# Mutating a minibinder against a Leifsonia DUF2188 protein

The target was a DUF2188 domain-containing protein from Leifsonia.

Target sequence: MSEEARQPVTIELFHDFDQRWRAVLQDADSEDIETIVLPPEIDGVRSAVRQVRTKLRGRMLDVGELTPTDESHSIWRGTVQTAVPTS

Starting binder: RRRRWRRRLRERLEQLPGGLGRRVWHHFNQIGKELPEEDREEYERDLEALAAEPPTKADVAAFVAMLIEKYGAKLSPELVQKSRRVIAALLA

Co-folded model of the target and the binder:
Amino acid sequence: MSEEARQPVTIELFHDFDQRWRAVLQDADSEDIETIVLPPEIDGVRSAVRQVRTKLRGRMLDVGELTPTDESHSIWRGTVQTAVPTS
Amino acid sequence: RRRRWRRRLRERLEQLPGGLGRRVWHHFNQIGKELPEEDREEYERDLEALAAEPPTKADVAAFVAMLIEKYGAKLSPELVQKSRRVIAALLA
């Protein structure tokens, strides 16, 4: 068990100030673990969600439904679980 | 301790409208990850000082301008440019 084993619990997806979409994985204390910067051609929330789900599935992370957290729809939040290999 | 002031700053920034505070919080974390290790303790002291009282949008914009002046040479050009956009968004 290492410091890198902090469990991602939530993800926040947002269109950042530089016009790039970013997803931030967070632990149970809402501390940032990792930031994923999406390709610049991603231009809307639906495309961003799909990209994030694809990237994280490849890393054995399952992303729940993302919902807006504010009236301006600038931040989208959801749950994340580390996928457990089935055997 | 580190966790107490970080939670306080995050909560105070979240009082800003339109998701600005949450995006600014993430921006501060990005700066912390880019800075050389030897600068991180001072950077955390700067952030802790911002957390001492609830900041206005103007307070945060001035703080980001100070970060550019103080740390900008140690950050990627892209992050410095993003910091200028953060200021513009806060002052809009």

All structures and outcomes here were computed, and none was measured in the lab.

## Around target E12 and D16

Trial 1 introduced R10N and R22Y into the starting binder, the first baseline, and was predicted to impair binding severely. Binder R10 had only grazed the target, but R22 had formed a salt bridge with target E12. Tyrosine still hydrogen-bonded to E12 and packed against target I75, yet offered no positive charge, a plausible reason for the drop. The baseline was kept.

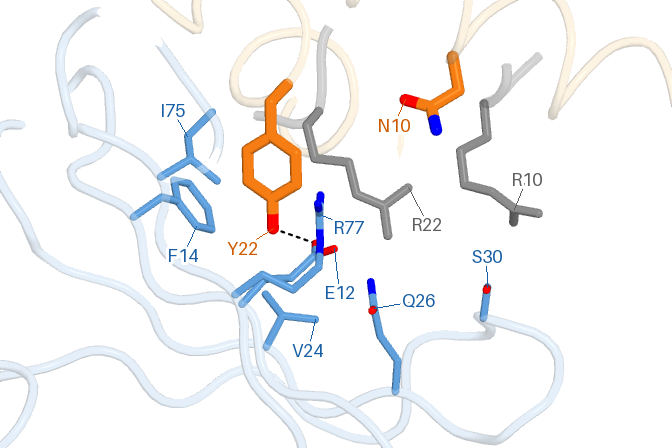
R22Y and R10N near target E12, F14, S30 and I75, with old side chains gray, new ones orange and target residues blue. In every panel, a dashed line is a polar contact in that particular model; the text follows the consensus of the predictions, so the two can differ.

Trial 2, L9F with K82A, gave a much poorer predicted binder. Position 9 made no stable target contact either way. Binder K82 had paired with the carboxylate of target D16, whereas alanine only packed against target F17 and D18. The lost charge pair was the likelier cause.

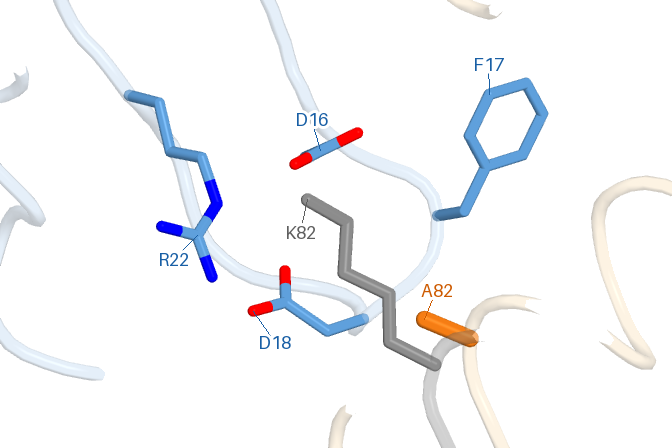
K82A beside target D16, F17 and D18.

In trial 3, D59N and K82A were predicted to impair binding heavily. No reliable bound pose emerged, so the new contacts were unknown. Binder D59 had made no lasting contact, and seeing K82A in another large drop strengthened the case for the lysine, although it was never changed alone.

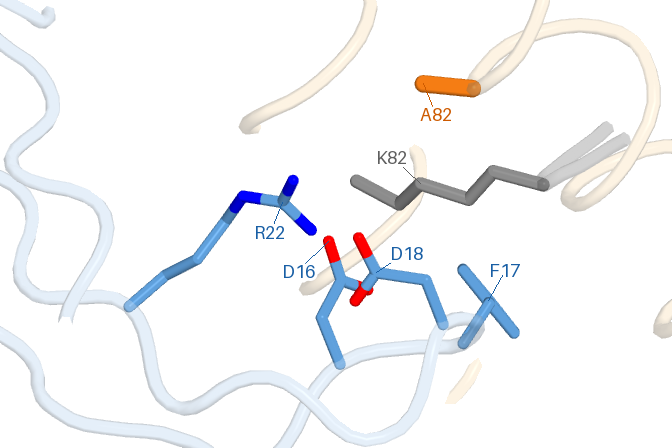
K82A with target D16, F17, D18 and R22.

Trial 4 combined R22K with A89G and was predicted to improve binding. Lysine preserved the salt bridge to target E12 and the packing on I75, while glycine gave up most of the alanine's contact with target F17. Elsewhere, binder R10 gained a hydrogen bond to the backbone of target S30, and the G19 backbone gained one to target S74, though G18 lost its bond to S72. Neither mutation could be credited separately, and both entered the baseline.

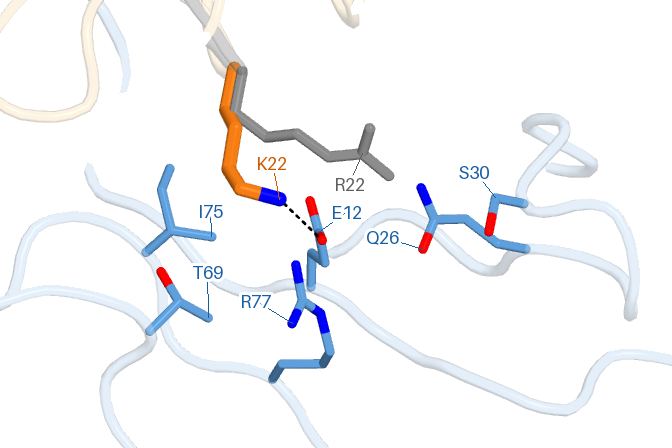
R22K near target E12, I75 and R77.

## The target's S30–T35 strand and the F17 and S74 loops

Trial 5, R10K with K33R, left predicted binding about the same. Binder K10 lost the arginine's bond to target S30, while R33 traded a hydrogen bond to the backbone of target I33 for one to T35. The binder loop's bonds to target S74 also disappeared. These changes may have been minor or may have offset each other, and the baseline stayed.

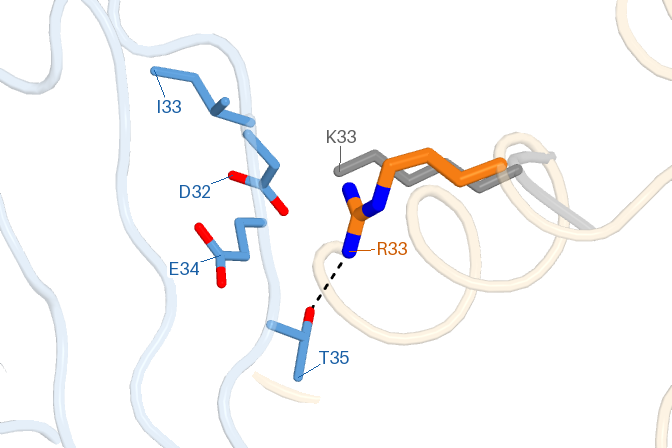
K33R along target D32, I33, E34 and T35.

With N29Y and K33L, trial 6 showed no real change in predicted binding. Binder N29 had hydrogen-bonded to target D32. The larger tyrosine lay along target D32 to E34 and bonded to the strand's backbone, perhaps compensating for leucine, which lost the lysine's hold on I33. Neither was adopted.

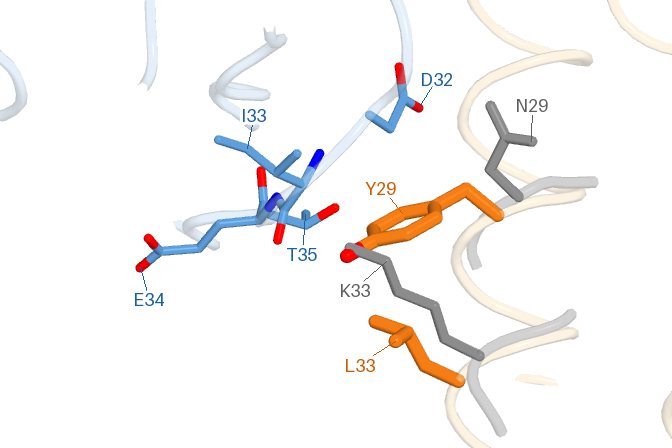
N29Y and K33L beside target D32 through T35.

Trial 7 paired R10E with V86N and produced a far poorer predicted binder, with no trustworthy pose. Binder R10 had bonded to target S30, between the acidic D29 and E31, where a glutamate could be repelled. Binder V86 had packed against target F17, a ring that a polar amide would probably suit less well. Either could explain the result.

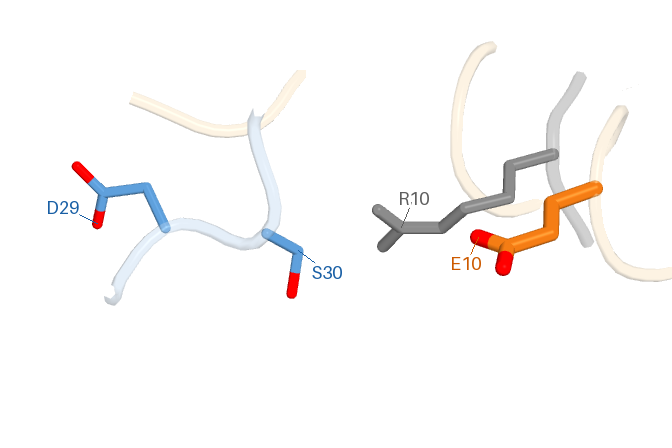
R10E near target D29 and S30.

N29G and V86I, in trial 8, were predicted to impair binding sharply. Glycine removed the binder's hydrogen bond from position 29 to target D32 and may also have loosened helix 2. Isoleucine still packed against target F17, as valine had, so the contacts showed no cost from its extra bulk, without excluding one.

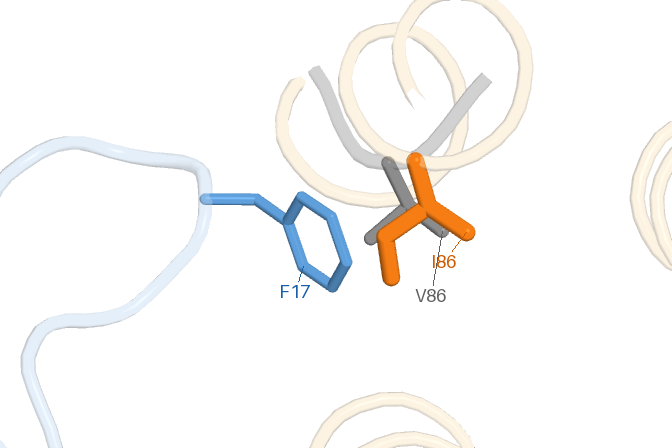
V86I against target F17.

Trial 9 made G18Q and K33Y, and predicted binding held roughly level. Binder Q18 kept the bond to target S74, which used the backbone and so needed no particular side chain, and added packing on S72. Y33 lost the lysine's hydrogen bond and merely brushed target D32 and I33, again suggesting that position 33 contributed little. The baseline was unchanged.

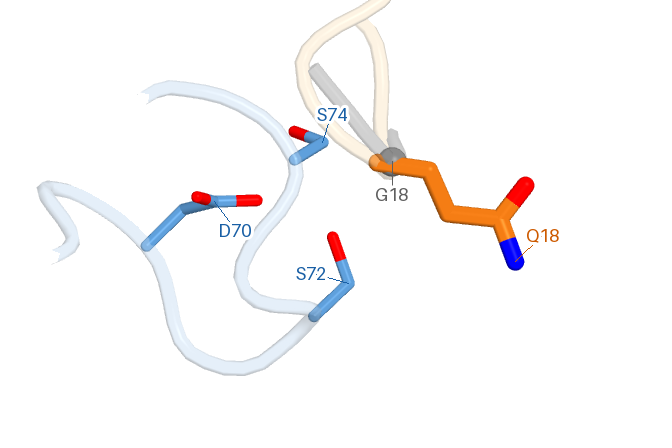
G18Q next to target D70, S72 and S74.

Trial 10, N29R plus K33R, yielded a much poorer predicted binder. Binder R29 formed a salt bridge with target E31 in place of the asparagine's bond to D32, and R33 only skimmed target T35. Since K33R had been tolerated in trial 5, suspicion fell on N29R. A new salt bridge apparently did not make up for leaving D32.

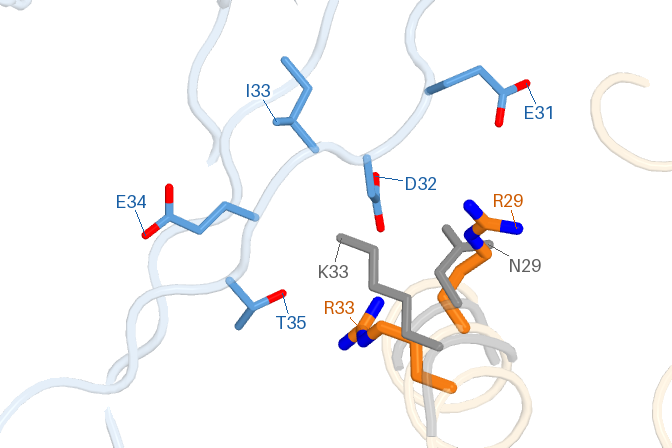
K33R and N29R along target E31 through T35.

## Binder helices 2 and 5, facing target E12, F14 and F17

In trial 11, K22H with V86I was predicted to impair binding greatly. Histidine, usually uncharged, reduced the salt bridge with target E12 to a hydrogen bond, much as tyrosine had. Binder R10 picked up a salt bridge to E12 without rescuing the design. I86 still touched target F17, but V86I had now featured in two large drops and could have shared the blame.

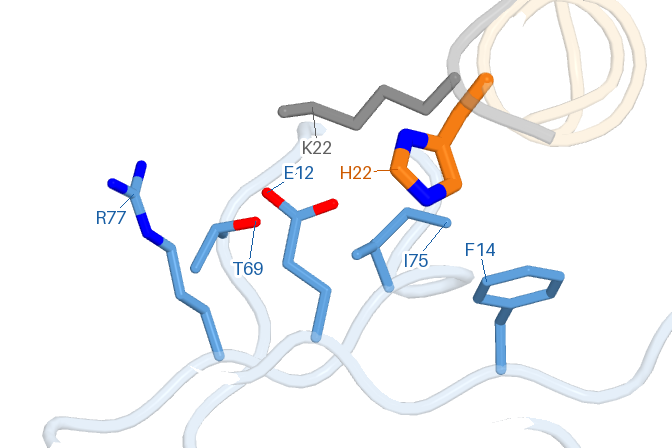
K22H near target E12, F14, I75 and R77.

Trial 12 brought together R23L and R85P, making a far poorer predicted binder. Leucine kept binder R23's packing on target F14, F17 and I75 but could not reproduce its hydrogen bond to the H15 backbone. Proline still touched target F17 and D18, though it may have distorted helix 5. Binder K22 also lost its salt bridge to target E12, so the damage seemed to spread beyond the mutated sites.

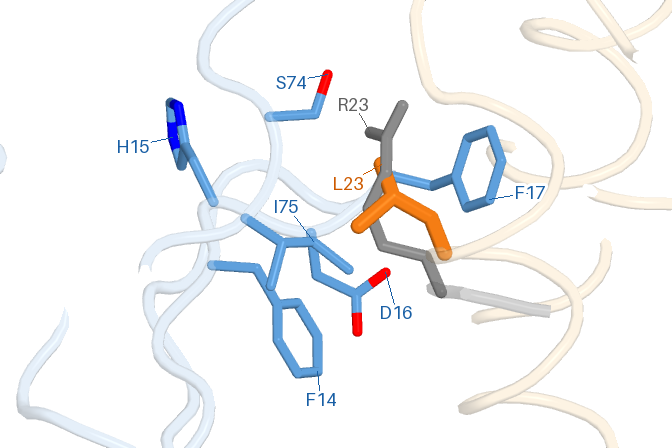
R23L among target F14, H15, F17 and I75.

L20I and H26T, in trial 13, were predicted to impair binding drastically, and no dependable pose was found. Binder L20 had packed against target F17, while H26 had rested on target F14 and V24 and hydrogen-bonded to E12 and D32. Threonine was probably too short to do that job, and both new side chains were beta-branched, which helices tend to disfavor.

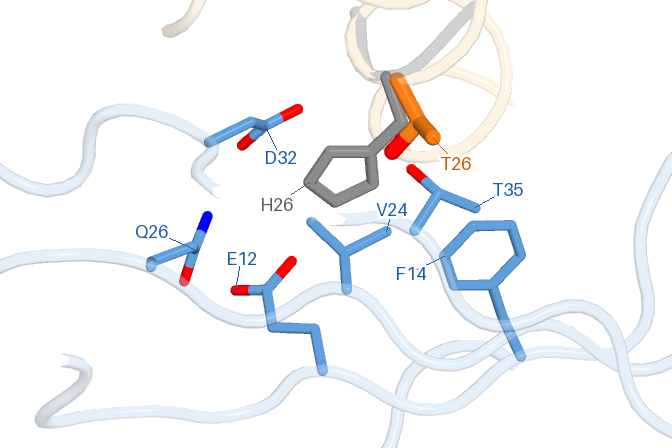
H26T laid onto the baseline's pose, near target E12, F14, V24 and D32.

Trial 14 made K22R and R85L and gave a better predicted binder. The restored arginine kept the salt bridge to target E12 and the packing on I75. Leucine packed against target F17 and D18 as binder R85 had, and a nonpolar, helix-friendly side chain may have suited the phenyl ring better. Binder H26 meanwhile switched its hydrogen bonding from target E12 and D32 to T35. The individual effects were not separated, and both mutations went into the baseline.

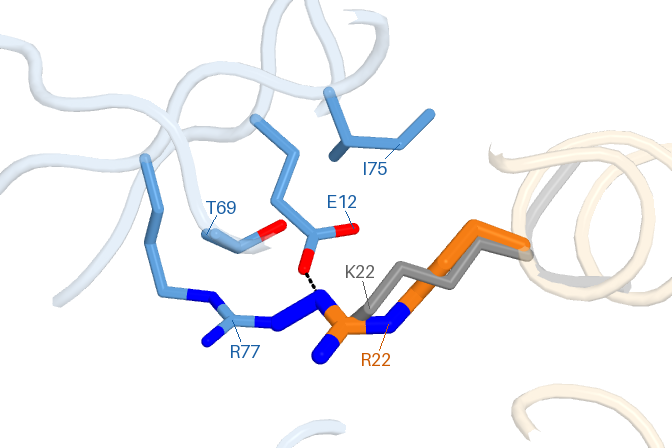
K22R near target E12, I75 and R77.

Trial 15, R22L with N29K, was predicted to impair binding strongly. Binder L22 retained the packing on target I75 but lost E12, and K29 turned the hydrogen bond with target D32 into a salt bridge. The drop matched every other trial that removed the charge at position 22, although N29K may have contributed.

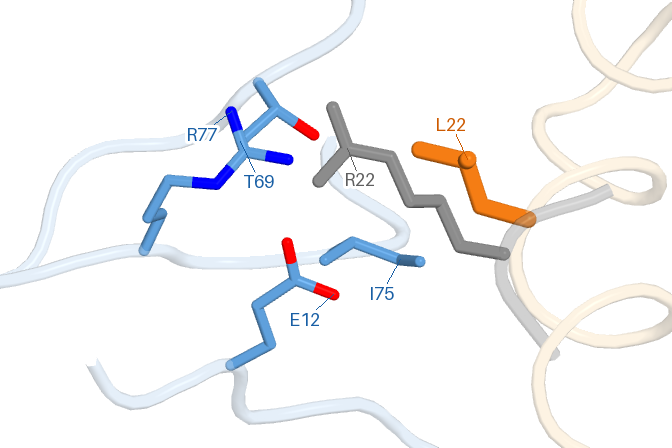
R22L near target E12, I75 and R77.

In trial 16, F28L and S83A resulted in a poorer predicted binder. Neither binder position had steady target contact before or after. Binder H26 lost its bond to target T35 and R10 gained a salt bridge to E12, hinting at an indirect shift, but the contacts did not explain the outcome. The baseline stood.

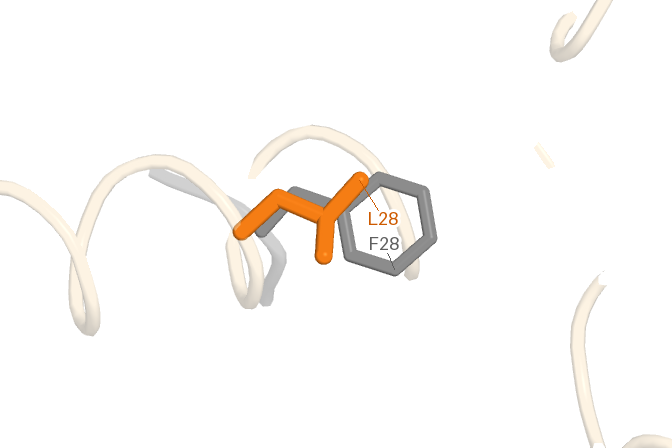
F28L, with no target residue close enough to be drawn.

## The whole interface

The best design came from trial 14. With position 22 back to arginine, it differed from the start only by R85L and A89G, yet it was a far better predicted binder, with a confidently modelled interface.

Final binder: RRRRWRRRLRERLEQLPGGLGRRVWHHFNQIGKELPEEDREEYERDLEALAAEPPTKADVAAFVAMLIEKYGAKLSPELVQKSRLVIAGLLA

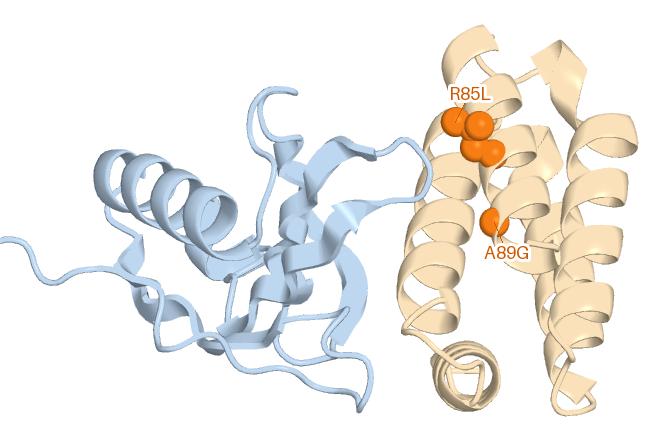
The final complex, with the target pale blue, the binder pale orange and the changes R85L and A89G as orange spheres.

All trials changed two residues at once, so the preferences at single positions were inferences. The predictions favored positive charges facing the target's acids: arginine or lysine at binder position 22 for E12, and lysine at 82 for D16. Binder R3 and R6 also paired with target D29 and E31.

Around target F17, the predictions favored nonpolar packing from binder L20, V24, L85 and V86, with glycine acceptable at 89. Binder R23 and H26 covered target F14 while supplying hydrogen bonds, and N29 bonded to target D32, where tyrosine was also tolerated alongside K33L. Position 33 accepted varied side chains, and position 18, which contacted the target through its backbone, accepted glutamine.

The predictions argued most consistently against removing the charge at 22 or 82. They also cautioned against an acid at 10, isoleucine at 20, leucine at 23, threonine at 26, glycine or a basic residue at 29, proline at 85, and asparagine or isoleucine at 86. Even mutations without direct target contact, such as the F28L and S83A pair, could lower predicted binding.